User: The target is a DUF4406 domain-containing protein from Collinsella.

Target sequence: MNLYIIGPVTGKPGLNREAFAEARAELVAAGYNARIPHDFIPEDAAHEQAMRMSLHNMLDNADGVALLDGWIGSEGALTEYEVARACGIKMLDVRSWVEFAKAVR

Starting binder: MSDIDEAVDFYQAALDELEDPDARKEFSRFVAAGSGPEAQEFLRKAVDPEAGVDFLRRHKPAFTEAQLERLLRRFRRR

Predicted structure:
Amino acid sequence: MNLYIIGPVTGKPGLNREAFAEARAELVAAGYNARIPHDFIPEDAAHEQAMRMSLHNMLDNADGVALLDGWIGSEGALTEYEVARACGIKMLDVRSWVEFAKAVR
Amino acid sequence: MSDIDEAVDFYQAALDELEDPDARKEFSRFVAAGSGPEAQEFLRKAVDPEAGVDFLRRHKPAFTEAQLERLLRRFRRR
Repeated sequence: MNLYIIGPVTGKPGLNREAFAEARAELVAAGYNARIPHDFIPEDAAHEQAMRMSLHNMLDNADGVALLDGWIGSEGALTEYEVARACGIKMLDVRSWVEFAKAVR
Repeated sequence: MSDIDEAVDFYQAALDELEDPDARKEFSRFVAAGSGPEAQEFLRKAVDPEAGVDFLRRHKPAFTEAQLERLLRRFRRR
């Protein structure tokens, strides 16, 4: 099951890489495949190009979206959320994904 | 469809039935905590809509009977 992690990137120290990497590690430990935007979007990409790349990856590869803390405060994450919702892609916070995997195995 | 997929679909639909934002936050935090026998029971029962609705009826008073009926009808096999 392929999860895409969304959350605040711009305006965060180190583009919030530590928080995204920690969330990915937890989801992988739970048995999911998980991707973060930092794996394939250049750090110097213009906002619009980064959004195009993010949406393309999400729509092409994600079975579900994992919501990182603070995602509501991010315009980019809100856009990804609305697109995922319109496309019927499952969305849970990171912790809820982990707990379902533990309980359902 | 995997058991995780089925359980998550049921949970999402249940969360959507809760119109009160505070009730939605409380339910999502209950699931995200995942600790204790009550949370573990829900996570296991969510794969079966009848068992999941029975759990919500017994343990989650924020859900009205009308909400629970709509939820069960959505997932009941025909």

All structures and effects on binding discussed here are computed predictions, not laboratory measurements.

How does the binder's Val8Met+Arg44Met variant compare with the starting design in affinity?

Reply: Its predicted affinity falls far short. Val8, in the binder's first helix, nestles against target Lys90, Leu92, Trp97 and Phe100, while Arg44, in the third, rests on target Ala103. The variant has no reliable bound position. Methionine may be too long for Val8's niche, but either mutation could be responsible.

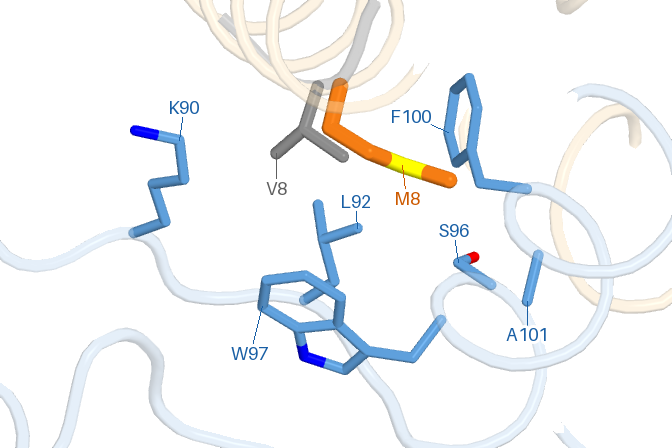
Val8Met overlaid on the earlier pose near target Lys90, Leu92, Trp97 and Phe100, with the old side chain gray, the new one orange and target residues blue. In every panel, a dashed line is a polar contact in that particular model; the text follows the consensus of the predictions, so the two can differ.

User: Suppose Asp5Glu is introduced. What happens to binding?

Reply: It is predicted to improve. In the first helix, Asp5 forms a salt bridge with target Lys90. Glutamate loses that bridge but still lies against Lys90 and also reaches target Met1. The longer side chain may fit better while keeping a negative charge near the lysine. This design becomes the incumbent, the best so far, on which further mutations are made.

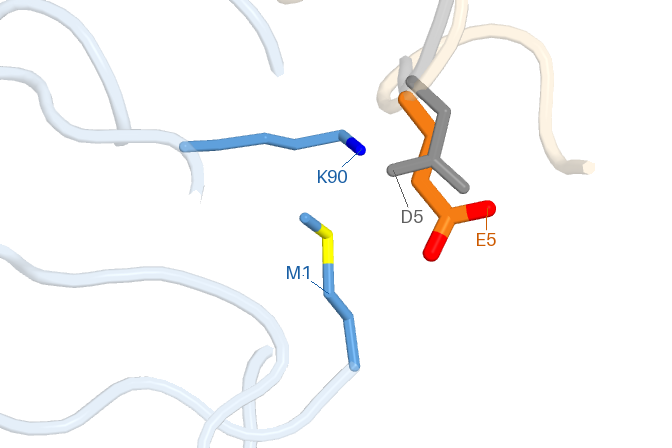
Asp5Glu with target Met1 and Lys90.

User: Is Ala32Ser expected to keep, gain or lose binding?

Reply: It is expected to gain. Both residues sit in the binder's second helix against target Arg95, and binder Gln12 loses a contact with target Leu92. A small hydroxyl may suit this polar spot, though no new hydrogen bond appears to explain the gain. Ser32 is carried forward.

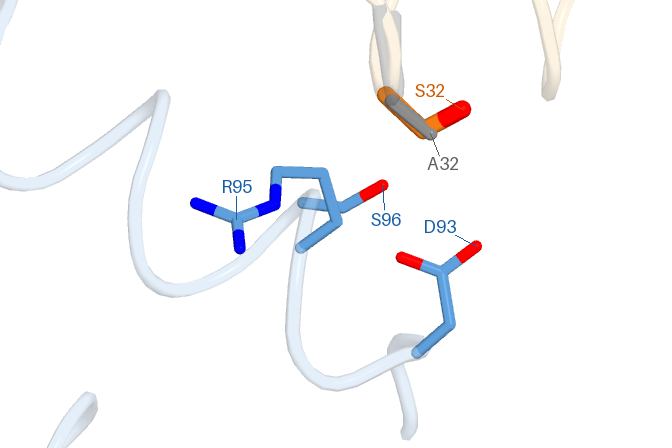
Ala32Ser with target Asp93, Arg95 and Ser96.

User: After Asp3Ser+Ala7Asp+Asp9Asn+Asp16Ala, does binding go down?

Reply: Yes, predicted binding drops steeply, and the model cannot place the binder with confidence. All four lie in the first helix. In the incumbent, Asp3 grazes target Val104, Ala7 rests on target Phe100, and Asp9 and Asp16 form salt bridges with target Lys90 and Arg85. Removing both bridging charges and putting a carboxylate against an aromatic ring are plausible costs that cannot be separated here.

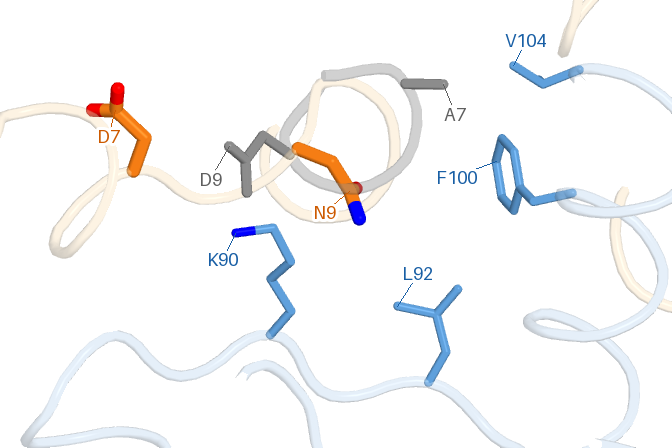
Ala7Asp and Asp9Asn overlaid on the earlier pose, with target Lys90, Leu92, Phe100 and Val104.

User: Is Val8Ile+Tyr11Asn+Phe42Tyr+Leu43Phe harmful or helpful?

Reply: Very harmful, by the prediction, with no dependable complex emerging. All four original residues touch target Phe100, Phe42 only faintly. Tyr11 also covers target Leu92, and Leu43 meets target Glu99 and Ala103. Asparagine gives up Tyr11's broad ring while the other three add bulk, so the hydrophobic cluster may no longer fit together.

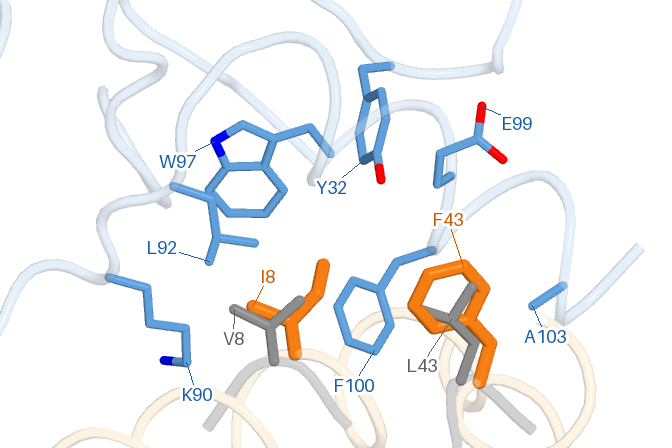
Val8Ile and Leu43Phe with target Leu92, Trp97, Glu99, Phe100 and Ala103.

User: Would Ala7Lys+Ser32Gln make binding worse or better?

Reply: Worse, in the model. Lys7 keeps the contact with target Phe100 and extends to Val104. Gln32 stays on target Arg95 and adds a hydrogen bond to Asp93, while binder Arg44 comes off target Ala103. The new contacts bring no net benefit, perhaps because longer side chains crowd places where small ones fit.

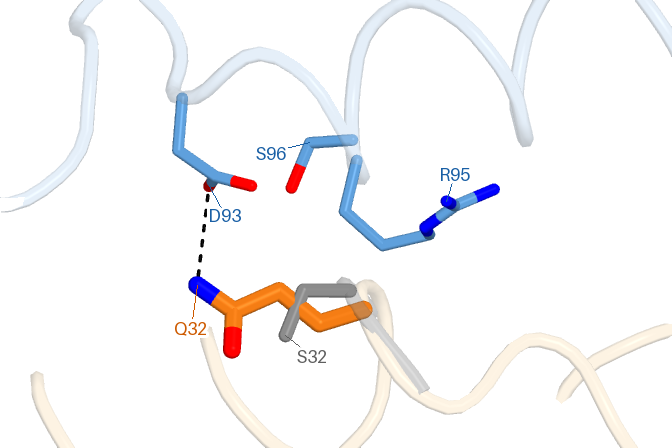
Ser32Gln with target Asp93, Arg95 and Ser96.

User: How does Ile4Leu compare with the incumbent?

Reply: Its predicted affinity matches closely. Near the start of the first helix, Ile4 touches target Tyr32, Ala101 and Val104, and leucine trades Ala101 for Phe100. Binder Glu5 is no longer close to the like charge of target Asp63, but binder Arg44 loses target Ala103. These shifts seem to balance, and the incumbent stays.

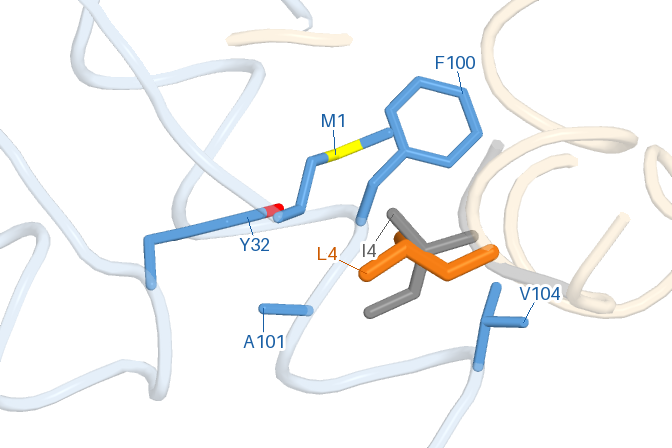
Ile4Leu with target Tyr32, Phe100, Ala101 and Val104.

User: Suppose Lys60Phe goes in. What happens to binding?

Reply: It is predicted to weaken greatly. Position 60 lies in a binder loop, and neither residue makes lasting contact with the target, so the contacts offer no explanation. Swapping a charged side chain for a large hydrophobic ring might disturb the binder's own fold.

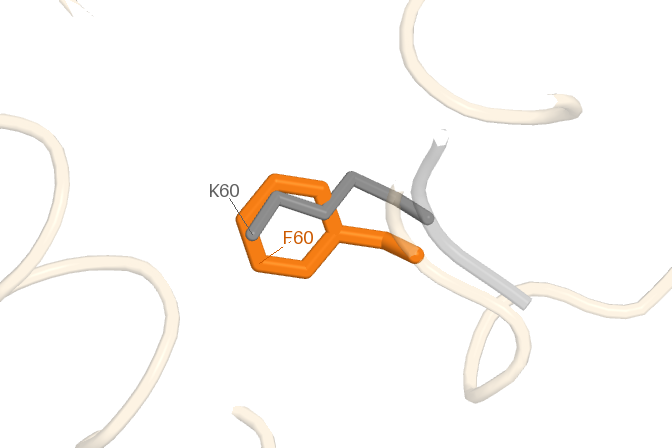
Lys60Phe, with no target residue near enough to draw.

User: Does Ser32Lys+Gln40Tyr+Leu43Ile+Val47Phe keep, gain or lose binding?

Reply: It is expected to lose a great deal, and its placement becomes uncertain. Lysine puts a positive charge where Ser32 meets target Arg95. In the third helix, Gln40 skims target Glu99 and Ala103, Leu43 lies against those and Phe100, and Val47 has no persistent contact in this incumbent. Charge repulsion or the two added rings could be the problem, but no mutation is isolated.

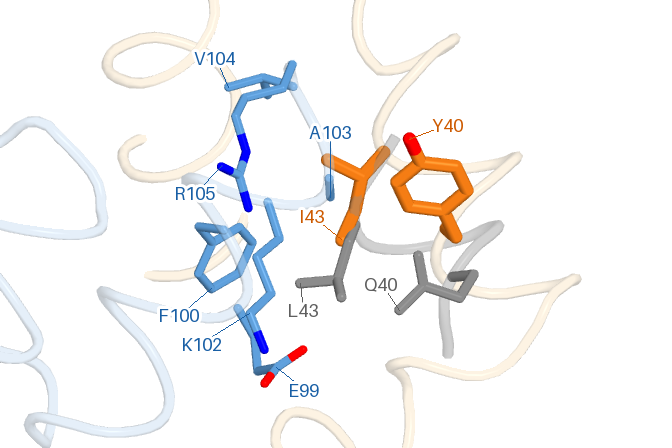
Leu43Ile and Gln40Tyr with target Glu99, Phe100, Lys102 and Ala103.

User: Does binding go down after Ala33Pro?

Reply: Yes, sharply, according to the prediction, which finds no trustworthy binding arrangement. Ala33 only brushes target Glu99, but it belongs to the second helix. Proline cannot donate a backbone hydrogen bond, so it probably distorts the stretch that presents binder Val31 and Ser32 to the target.

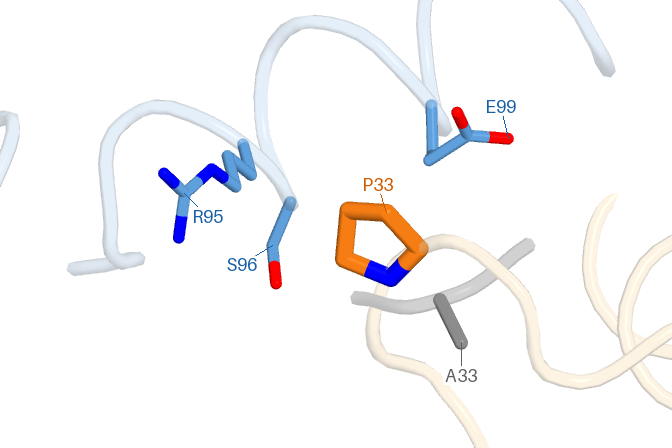
Ala33Pro with target Arg95, Ser96 and Glu99.

User: Is Asp3Asn+Glu5Lys+Ala33Leu+Arg44Glu harmful or helpful?

Reply: Harmful, the model suggests. Asn3 sits more firmly on target Val104, and Leu33, like alanine, just brushes target Glu99. Lys5 loses Glu5's contacts with target Met1 and Lys90, and Glu44 has less contact with target Ala103 than arginine does. Repulsion between Lys5 and target Lys90 is one possible cause among the four changes.

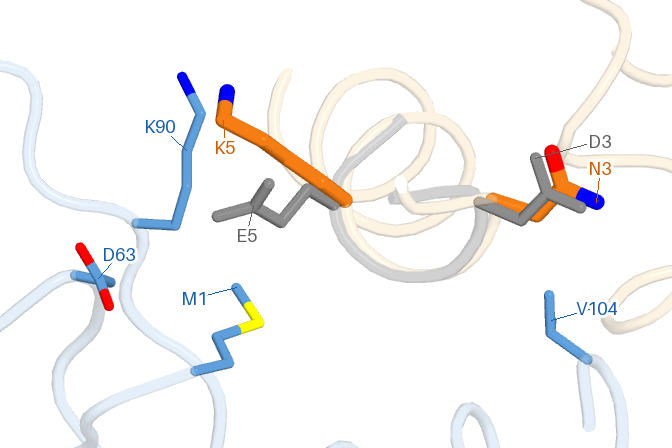
Glu5Lys and Asp3Asn with target Met1, Asp63, Lys90 and Val104.

User: Would Glu5Leu+Arg44Leu make binding worse or better?

Reply: Far worse, as computed. Leu44 preserves the contact with target Ala103. Leu5 keeps target Met1, which binder Ile4 now also touches, but loses target Lys90. That fits a preference for an acid at position 5, although the loss of Arg44's charge may matter too.

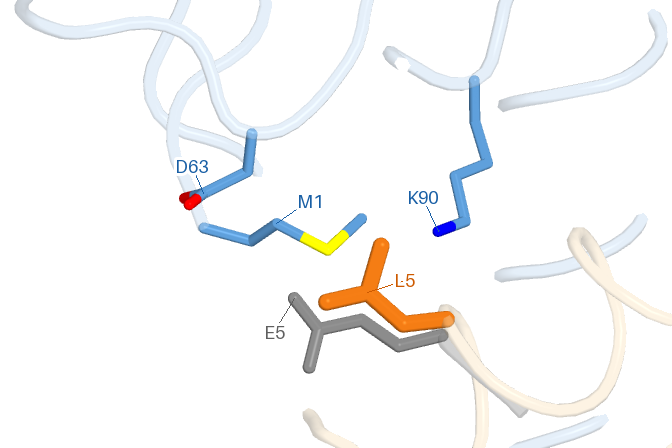
Glu5Leu with target Met1, Asp63 and Lys90.

User: How does Ile4Leu+Arg77Ala compare with the incumbent?

Reply: It is predicted to outperform it. Leu4 again trades target Ala101 for Phe100, and binder Glu5 is again clear of target Asp63, but this time binder Arg44 keeps its contact. Position 77, in the fifth helix, has no regular target contact with either residue. Since Ile4Leu alone is about neutral, Arg77Ala appears to contribute, by itself or in combination, through some indirect route. Both enter the incumbent.

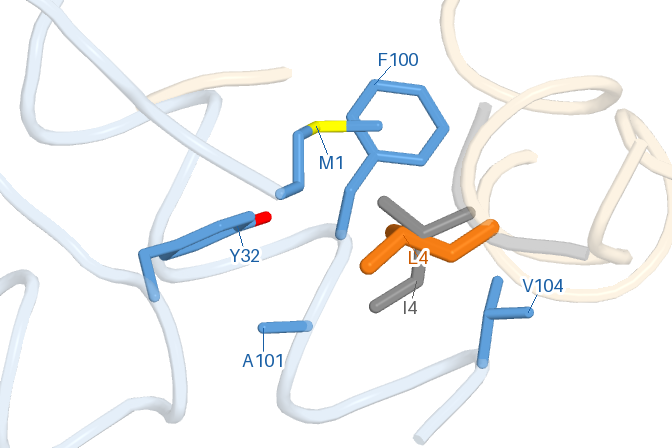
Ile4Leu with target Tyr32, Phe100, Ala101 and Val104.

User: Suppose Lys25Arg+Ala33Gly is introduced. What happens?

Reply: Modelled binding weakens. Both positions are in the second helix. Neither residue at 25 engages the target consistently, and Gly33 loses alanine's faint contact with target Glu99. Glycine may loosen the helix, though this pair cannot establish that.

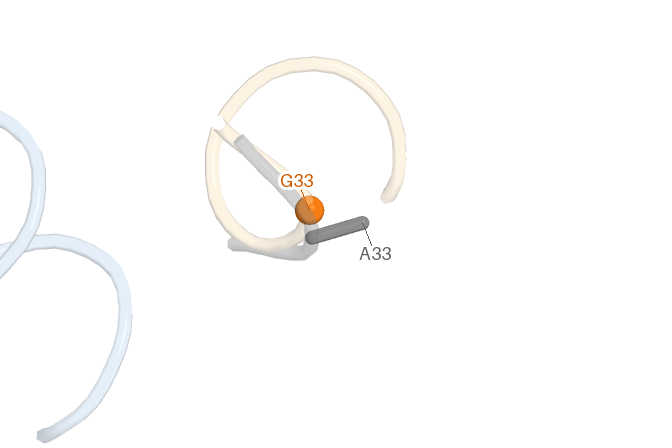
Ala33Gly, with no target residue close enough to show.

User: Does Ala33Gly alone keep, gain or lose binding?

Reply: It is expected to lose binding. Here the faint contact with target Glu99 survives, so losing it is unlikely to be the cause. Glycine's flexibility makes helices less stable, and together with the proline result this suggests that Ala33 mainly supports the binder's shape.

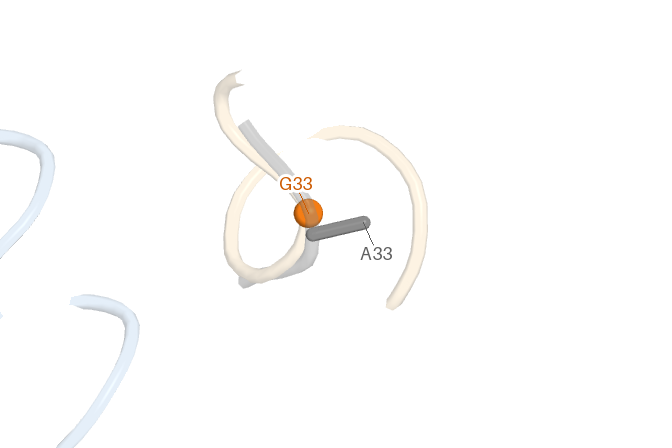
Ala33Gly as a single mutation, with no target residue within drawing range.

User: After Met1Arg+Ala13Ile+Lys25Arg+Leu43Ile, does binding go down?

Reply: No, predicted binding goes up. Binder positions 1, 13 and 25 make no stable target contact before or after. Ile43 keeps leucine's contacts with target Glu99, Phe100 and Ala103. Nearby, binder Gln40 gains hydrogen bonds to target Glu99 and the backbone of Ala103, and settles against Ala103. Those bonds may explain the gain, but no single mutation can be credited, and Leu43Ile also appears in an earlier, much poorer combination. All four are carried forward.

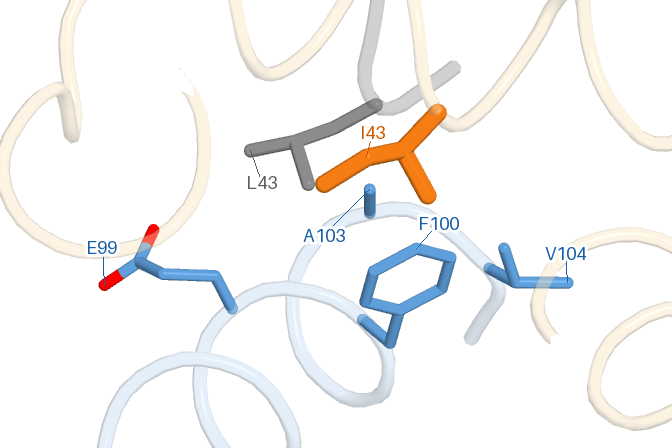
Leu43Ile with target Glu99, Phe100, Ala103 and Val104.

User: Is Glu5Asp+Ala23Glu+Ser32Ala+Gln40Ala harmful or helpful?

Reply: Harmful, going by the prediction. Asp5 restores the salt bridge to target Lys90, Ala32 still touches target Arg95, and position 23 stays out of contact. Ala40 loses glutamine's hydrogen bonds and only skims target Ala103. Binder Leu4 gains target Met1, while binder Val47 loses target Val104. The missing hydrogen bonds may matter, but this design also reverses two earlier gains.

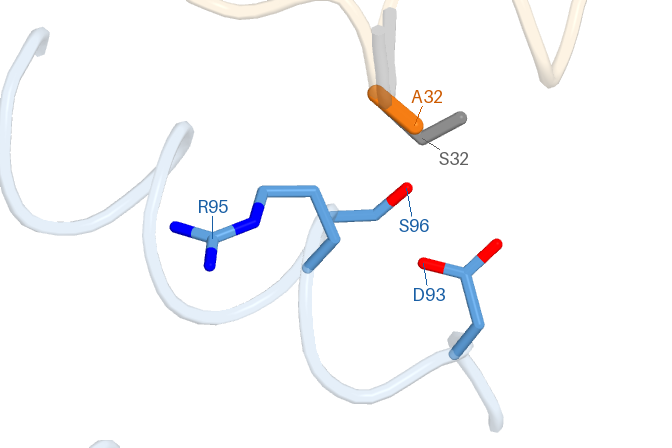
Ser32Ala with target Asp93, Arg95 and Ser96.

User: Would Glu5Gln make binding worse or better?

Reply: Worse, in the prediction. In this incumbent Glu5 touches only target Lys90, whereas glutamine touches both Lys90 and target Met1. The two side chains are nearly the same size, so the negative charge probably matters even without a salt bridge. The incumbent stays.

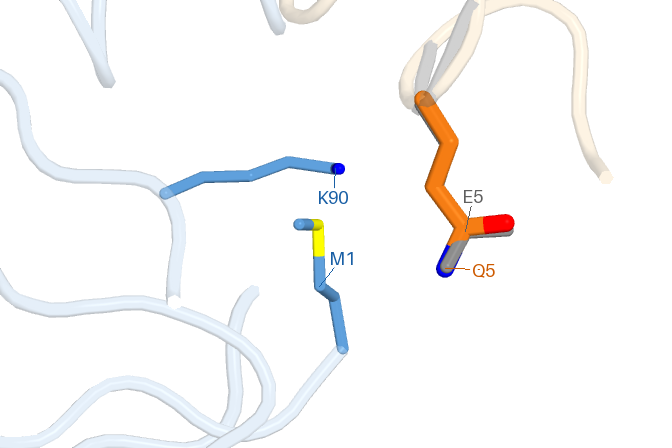
Glu5Gln with target Met1 and Lys90.

User: Which design is best overall?

Reply: The one carrying Met1Arg+Ile4Leu+Asp5Glu+Ala13Ile+Lys25Arg+Ala32Ser+Leu43Ile+Arg77Ala. It is predicted to bind far better than the start, with a confidently modelled interface.

Its sequence: RSDLEEAVDFYQIALDELEDPDARREFSRFVSAGSGPEAQEFIRKAVDPEAGVDFLRRHKPAFTEAQLERLLRRFRAR

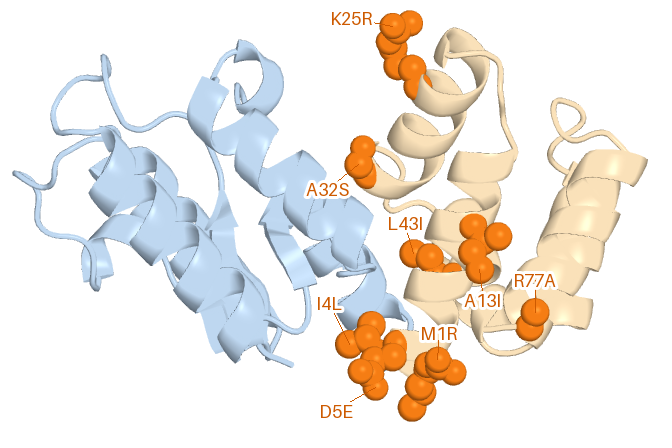
The whole final complex, with the target pale blue, the binder pale orange and side chains that differ from the start as orange spheres.

User: What does this target want from a binder?

Reply: The predictions favor close hydrophobic packing around target Phe100 and neighboring Leu92, Trp97, Ala103 and Val104. The binder supplies it with leucine or isoleucine at 4 and 43, a small Ala7, valines at 8, 31 and 47, and the ring of Tyr11.

Around that core, they favor acids facing target Lys90: Asp9 for the salt bridge, and glutamate at 5 over aspartate or glutamine. Serine is preferred at 32, beside target Arg95. The best design also has Gln40 hydrogen bonding to target Glu99 and the backbone of Ala103, Gln12 bonding to the backbone of target Met91, and Arg44 resting on target Ala103.

They disfavor proline or glycine at binder position 33 and phenylalanine at 60. Less certainly, since these changes come only in groups, they argue against extra bulk or charge around target Phe100, long side chains at binder position 32, and lysine or leucine at 5.